# Designing a nanobody against a NIPSNAP domain protein

The target is a NIPSNAP domain-containing protein from Alphaproteobacteria, and its sequence here may represent a single domain. The nanobody's site spans two helical stretches, where leucines and alanines lie among charged and polar side chains.

Target sequence: MIVEMRIYTLSFGSMVRYFELYRNLGQAIQWRTLGSPLGYYATEVGDLNQIVHLWRYASFADRAARRSALWQDAGWLAFAEAISPIIMAQESRLMIDAPLTSPEAHE

Starting nanobody: QVQLQESGGGLVQPGGSLRLSCAASGTTVKDNVMGWYRQAPGKERELVASILRSGTTNYAESVEGRFTISRDNVKNTLYLQMNSLKPEDTAMYYCRDFISLSWGQGTQVTVSS

The two are predicted to dock like this:
């Protein structure tokens, strides 16, 4: 089980435009291909003009297969082209579950 | 204001061909990201072909090798050449401008023996 945190840095003032394009062109494709995200956020305070979104995969192989399917989708490629002028940077972190036990297990 | 008008739909036999046209105004097809969608009864609208600013074309697996998206910059028109048509290609076909998010009104394609 792995989690990917992706961070997009948008050009100044592009937040509303990004979500307009995403809702209309990319969201349905991405969610059916990768599954529902753990979260999808816009920054309110701090580094403004950033989109932060998190995805869960069963394994690195699962991630590779689902992302390959995404980037072969004709609609996703068109969405990516539509947003390219407003994307300034992209970052990714691949993470594993922290080695924690549930507090409920210690009755 | 972007306006898109599809034409060229109709009734055709399996194995036949049609060319759909999408006349654009308020935008140019040359410098745009555009696509063709279709919607069969009871189904969601699906993208069948797209063309990028560079002229790169992409297709849904179900139509690859049979359909060709292209544009005529002089007429400001997007085309979909559909060959080897099958009954499962029966749908309302729409063009879309991905930048303005505008849709055309659609043109019906019916493939039946």
């Amino acid at each position: 089980m792995i989690v990917e945190m992706r961070i997009y840095t948008l050009s100044f003032g592009s937040m509303v435009r990004y979500f307009e394009l995403y809702r209309n062109l990319g969201q349905a494709i991405q969610w059916r291909t990768l599954g529902s995200p753990l979260g999808y956020y816009a920054t309110e305070v701090g580094d403004l003009n950033q989109i932060v979104h998190l995805w869960r995969y069963a394994s690195f192989a699962d991630r590779a297969a689902r992302r390959s399917a995404l980037w072969q989708d004709a609609g996703w490629l068109a969405f990516a082209e539509a947003i390219s002028p407003i994307i300034m940077a992209q970052e990714s972190r691949l993470m594993i579950d922290a080695p924690l036990t549930s507090p409920e297990a210690h009755e | 204001q972007v306006q898109l008008q599809e034409s060229g739909g109709g009734l055709v036999q399996p194995g036949g061909s049609l060319r759909l046209s999408c006349a654009a105004s308020g935008t140019t097809v040359k410098d745009n990201v555009m696509g063709w969608y279709r919607q069969a009864p009871g189904k969601e609208r699906e993208l069948v072909a797209s063309i990028l600013r560079s002229g790169t074309t992409n297709y849904a697996e179900s139509v690859e090798g049979r359909f060709t998206i292209s544009r005529d910059n002089v007429k400001n028109t997007l085309y979909l050449q559909m060959n080897s048509l099958k009954p499962e290609d029966t749908a309302m076909y729409y063009c879309r401008d991905f930048i303005s998010l505008s849709w055309g009104q659609g043109t019906q394609v019916t493939v039946s023996s």

All structures and binding effects described here come from computation, not experiment. Residues are numbered sequentially along each chain, without an antibody numbering scheme. Each mutant makes one swap in the reference, meaning the best design so far, and is compared with it.

## 1. Isoleucine in place of Thr28

Binder Thr28, in CDR1, has no consistent contact with the target. Predicted binding is essentially unchanged with isoleucine, and threonine stays. The new side chain also fails to engage the target, which probably explains the indifference.

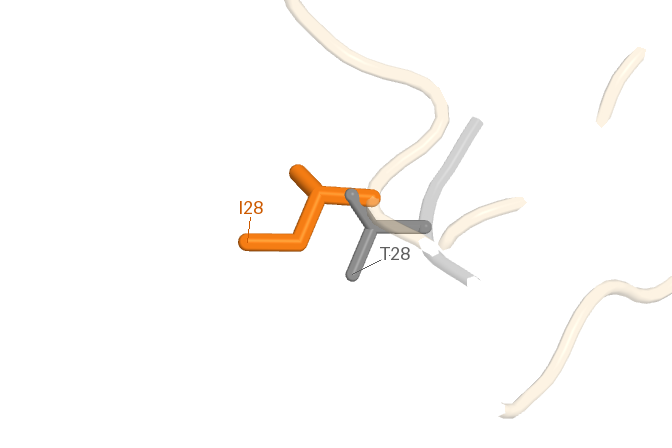
Isoleucine (orange) in place of Thr28 (gray), with no target residue, blue in these close-ups, near enough to draw. Dashes in these pictures mark polar contacts in a single prediction; the text follows the consensus of the predictions, so the two can differ.

## 2. Proline in place of Thr57

In CDR2, binder Thr57 likewise has no lasting target contact. The swap is computed to be favorable, and Pro57 enters the reference. Proline makes no steady contact either, so any benefit is presumably indirect, perhaps from its ring restraining the backbone beside binder Asn58, which meets target Ala74 and Leu77.

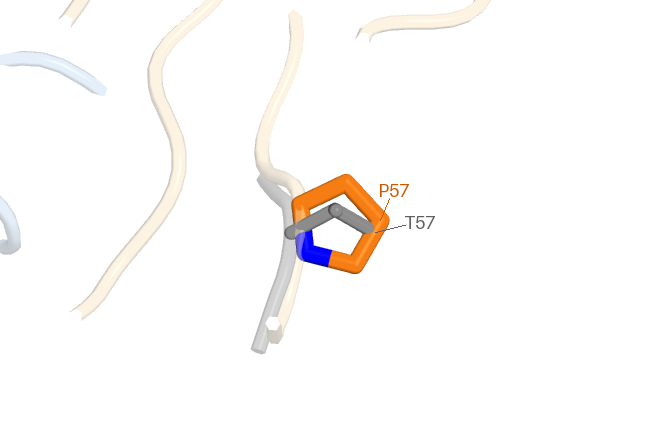
Proline in place of Thr57, with no target residue close enough to show.

## 3. Tryptophan in place of Phe98

Binder Phe98, in CDR3, rests against target Leu25 and Ala78, bridging the helical stretches. Tryptophan brings a large predicted loss and is dropped. The mutant cannot be placed reliably on the target, possibly because the double ring is too bulky for this space.

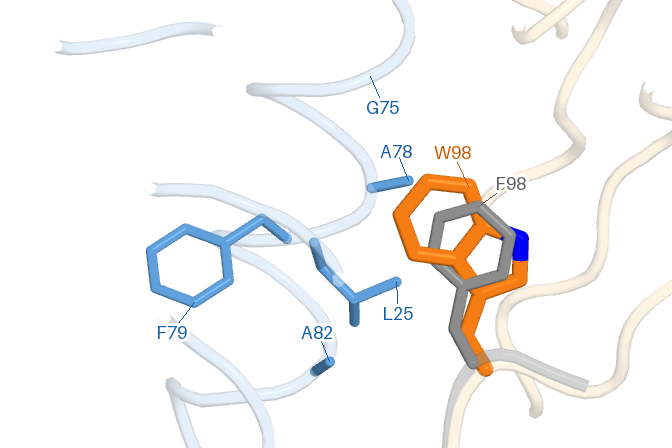
Tryptophan in place of Phe98, overlaid on the earlier pose beside target Leu25, Gly75, Ala78, Phe79 and Ala82.

## 4. Tyrosine in place of Leu101

The binder's CDR3 residue Leu101 nestles among target Glu20, Leu21, Asn24 and Leu25. Predicted binding is much weaker with tyrosine, so leucine remains. No dependable bound arrangement emerges. A surface that accommodates a compact aliphatic group may not accept a long, rigid ring.

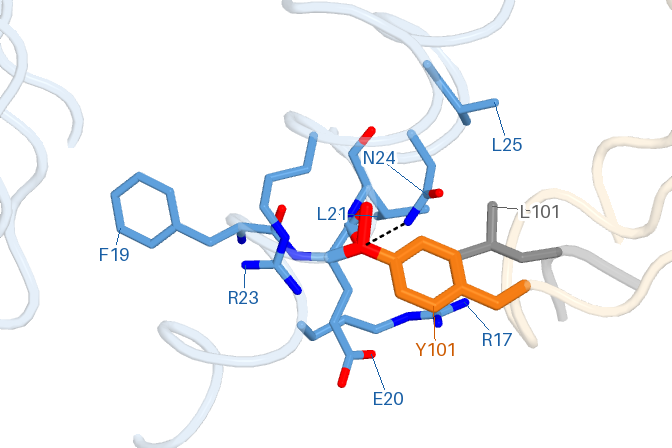
Tyrosine in place of Leu101, with target residues including Glu20, Leu21, Asn24 and Leu25.

## 5. Serine in place of Tyr59

Binder Tyr59, in CDR2, only grazes target Ala74. Serine gives a predicted gain and joins Pro57 in the reference. Its contact with Ala74 is just as marginal, so the contacts do not explain the improvement.

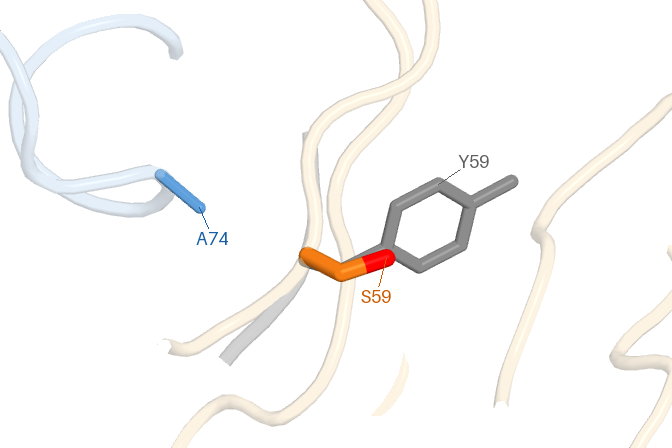
Serine in place of Tyr59, near target Ala74.

## 6. Glutamine in place of Phe98

This swap puts a polar amide where the binder's phenyl ring meets target Leu25 and Ala78. It is computed to be unfavorable and is not kept. Gln98 reaches Leu25 but loses Ala78, suggesting that an amide covers this nonpolar patch less well.

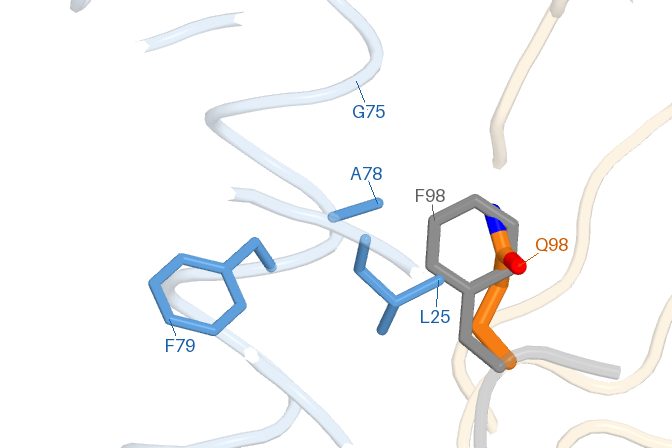
Glutamine in place of Phe98, with target Leu25, Gly75, Ala78 and Phe79.

## 7. Threonine in place of Ile99

Binder Ile99, in CDR3, touches target Ala82 and hydrogen-bonds through its backbone to target Arg17. The swap is computed to be roughly neutral, leaving the reference unchanged. Thr99 keeps the bond but loses Ala82, while binder Leu52 loses contact with target Leu77. The backbone interaction may matter more here than side-chain packing.

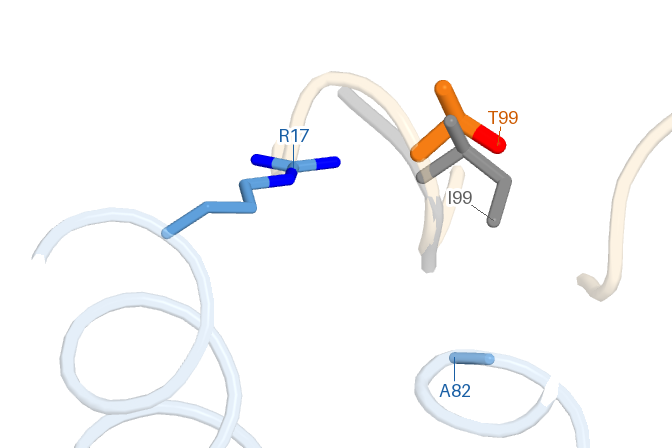
Threonine in place of Ile99, with target Arg17 and Ala82.

## 8. Aspartate in place of Leu101

An acidic side chain replaces the binder leucine lying against target Glu20, Leu21, Asn24 and Leu25. The predicted loss is large, and Leu101 stays. The mutant has no trustworthy bound model. Burying a charge against two leucines is probably costly, and Glu20 may repel it as well.

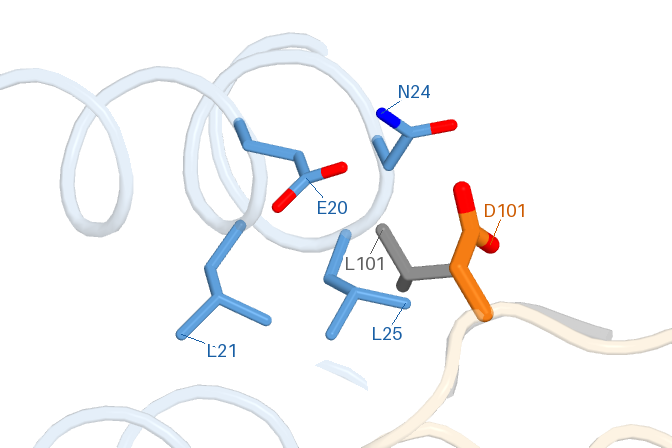
Aspartate in place of Leu101, overlaid on the earlier pose beside target Glu20, Leu21, Asn24 and Leu25.

## 9. Lysine in place of Arg53

Binder Arg53, in CDR2, hydrogen-bonds through its own backbone to target Glu81 and also bonds to that residue's backbone. With lysine, predicted binding is about the same, and arginine is retained. Lys53 keeps the first interaction and trades the second for packing against Glu81. Another long, positive side chain plausibly suits this acidic neighbor.

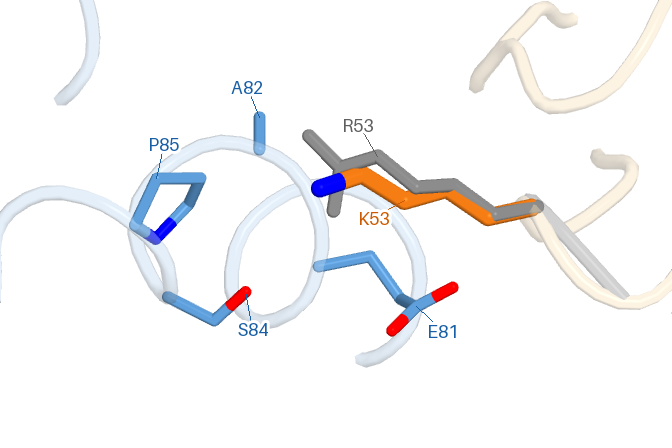
Lysine in place of Arg53, with target Glu81, Ala82, Ser84 and Pro85.

## 10. Leucine in place of Arg53

The same binder arginine, hydrogen-bonded to target Glu81, now gives way to a nonpolar residue. This is computed to be strongly unfavorable and is discarded. Leu53 makes the same kinds of contact as lysine, a backbone hydrogen bond and packing with Glu81, so the missing positive charge is the likely difference.

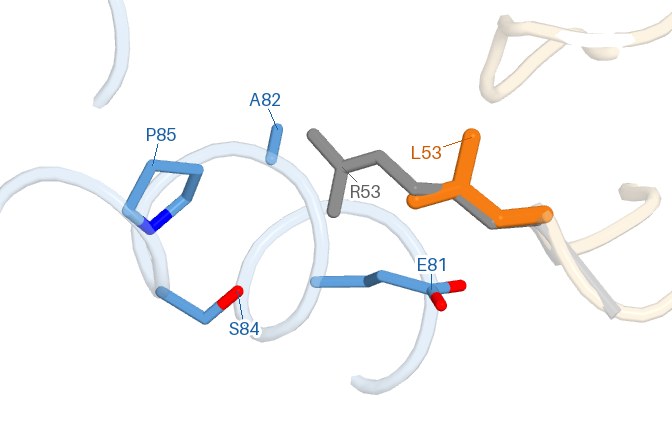
Leucine in place of Arg53, with target Glu81, Ala82, Ser84 and Pro85.

## 11. Methionine in place of Phe98

A sulfur-containing chain replaces the binder ring that contacts target Leu25 and Ala78. Predicted binding is stronger, and Met98 is carried forward with Pro57 and Ser59. Methionine preserves both contacts, although the backbone of binder Arg53 loses its bond to target Glu81. Less polar than glutamine and more pliable than either aromatic residue, methionine may fit better between the helices.

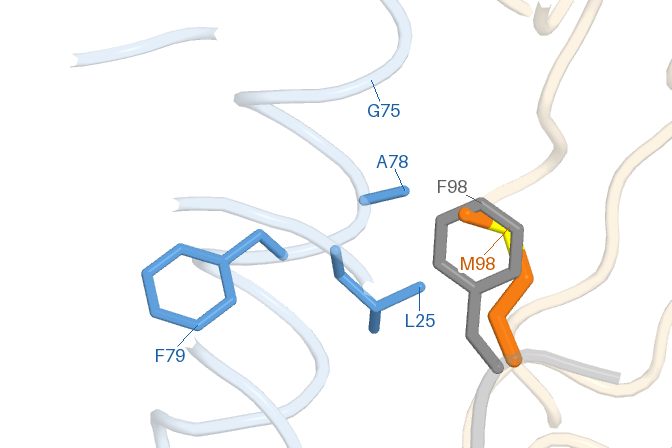
Methionine in place of Phe98, with target Leu25, Gly75, Ala78 and Phe79.

## 12. Tyrosine in place of Arg96

From CDR3, binder Arg96 hydrogen-bonds to target Asn24. A large predicted loss follows the swap, so arginine stays. The mutant's position on the target is uncertain. Tyrosine may be unable to reproduce arginine's flexible reach and hydrogen-bond geometry.

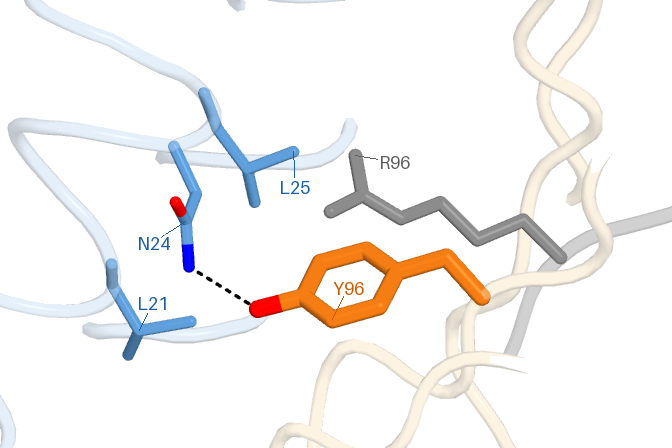
Tyrosine in place of Arg96, with target Leu21, Asn24 and Leu25.

## 13. Methionine in place of Val33

Binder Val33, in CDR1, sits against target Ala78 and Glu81. Methionine makes predicted binding far weaker and is not adopted. It keeps both contacts and adds target Ala82, while binder Arg53 regains its backbone bond to Glu81 and leaves target Pro85. Added contact need not mean better fit: the longer chain may crowd the helix.

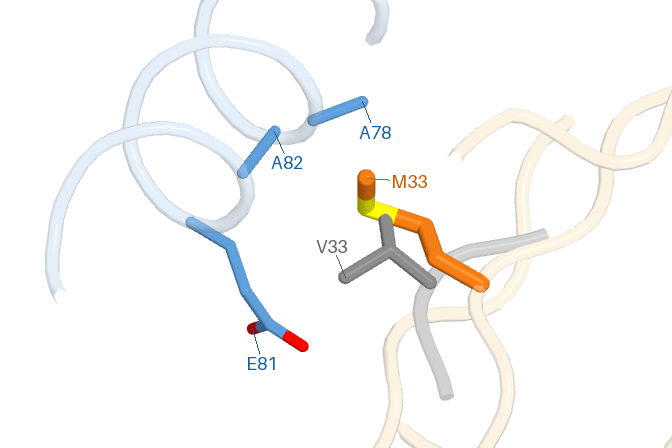
Methionine in place of Val33, with target Ala78, Glu81 and Ala82.

## 14. Proline in place of Leu52

Binder Leu52, in CDR2, leans on target Glu81. Proline is computed to be highly unfavorable, and the reference stands. Pro52 still touches Glu81, but binder Arg53 stops packing there and binder Arg96 loses its bond to target Asn24. Proline may distort the loop and shift the wider interface.

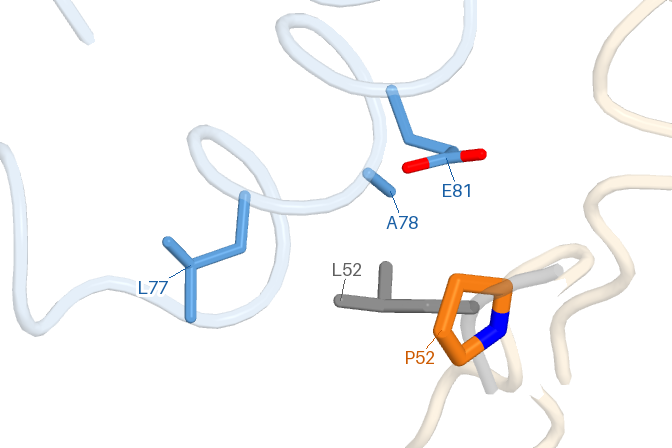
Proline in place of Leu52, with target Leu77, Ala78 and Glu81.

## 15. Proline in place of Ile99

Binder Ile99 contacts target Ala82 and makes a backbone bond to target Arg17. The result is a predicted loss, so isoleucine is kept.

Like threonine, proline retains Arg17 and loses Ala82. Elsewhere, binder Val33 gains Ala82, and binder Arg53 gains hydrogen bonds to target Glu81 and Ser84 but leaves Pro85. Binder Arg96 loses its bond to target Asn24, hinting that the cost comes from a reshaped CDR3.

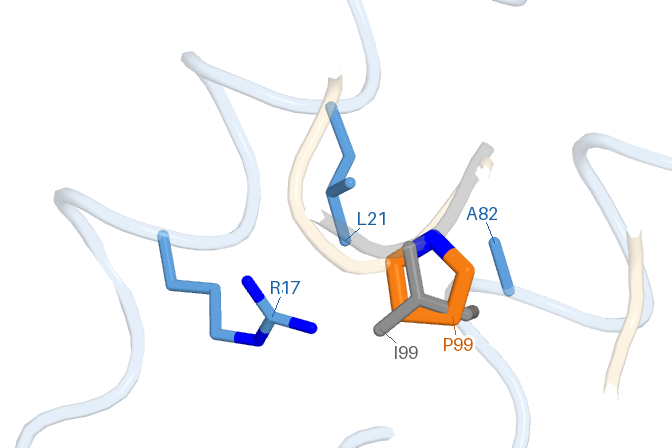
Proline in place of Ile99, with target Arg17, Leu21 and Ala82.

## 16. Valine in place of Leu52

This swap shortens the binder side chain resting on target Glu81. Predicted binding hardly moves, and leucine remains. Val52 maintains the contact, though binder Arg53 no longer packs against Glu81. Since proline also removes that packing, its penalty probably arises elsewhere, perhaps from backbone constraint.

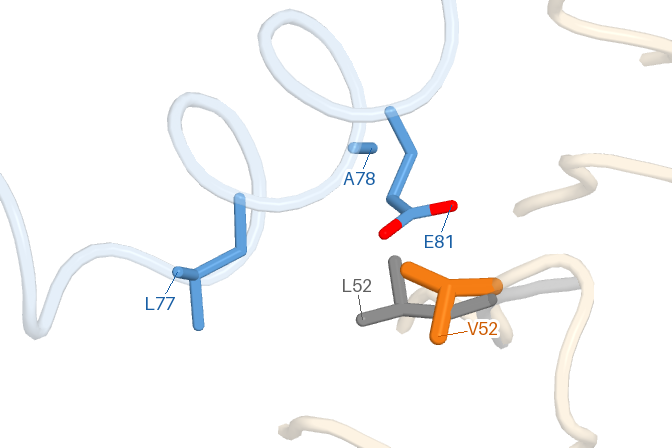
Valine in place of Leu52, with target Leu77, Ala78 and Glu81.

## The resulting design

The best design has proline in place of Thr57, serine in place of Tyr59 and methionine in place of Phe98. Its predicted binding is much stronger than the starting nanobody's, and its interface is modelled with confidence.

Final nanobody: QVQLQESGGGLVQPGGSLRLSCAASGTTVKDNVMGWYRQAPGKERELVASILRSGTPNSAESVEGRFTISRDNVKNTLYLQMNSLKPEDTAMYYCRDMISLSWGQGTQVTVSS

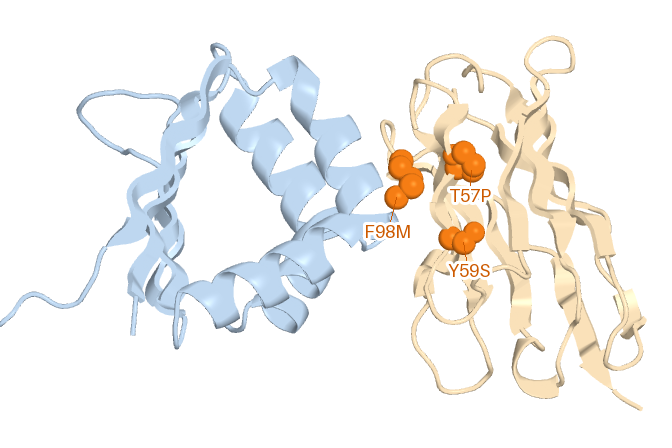
The final complex, with the target pale blue, the binder pale orange and the changed side chains Pro57, Ser59 and Met98 as orange spheres.

## What this target wants from a binder

The predictions favor medium-sized nonpolar side chains in CDR3: methionine at binder position 98, spanning target Leu25 and Ala78, and leucine at 101, against target Glu20, Leu21, Asn24 and Leu25. Around these, they favor Arg96 facing target Asn24, arginine or lysine at 53 beside target Glu81, and a small valine at 33. Position 52 accepts leucine or valine, while 99 accepts isoleucine or threonine, its backbone bonded to target Arg17.

Binder Pro57 and Ser59 improve predicted binding with little or no direct contact. Binder Leu47, Ser50 and Asn58 meet the target around Ala74 but remain untested.

The predictions argue against tryptophan or glutamine at 98, tyrosine or aspartate at 101, tyrosine at 96, leucine at 53, methionine at 33, and proline at 52 or 99.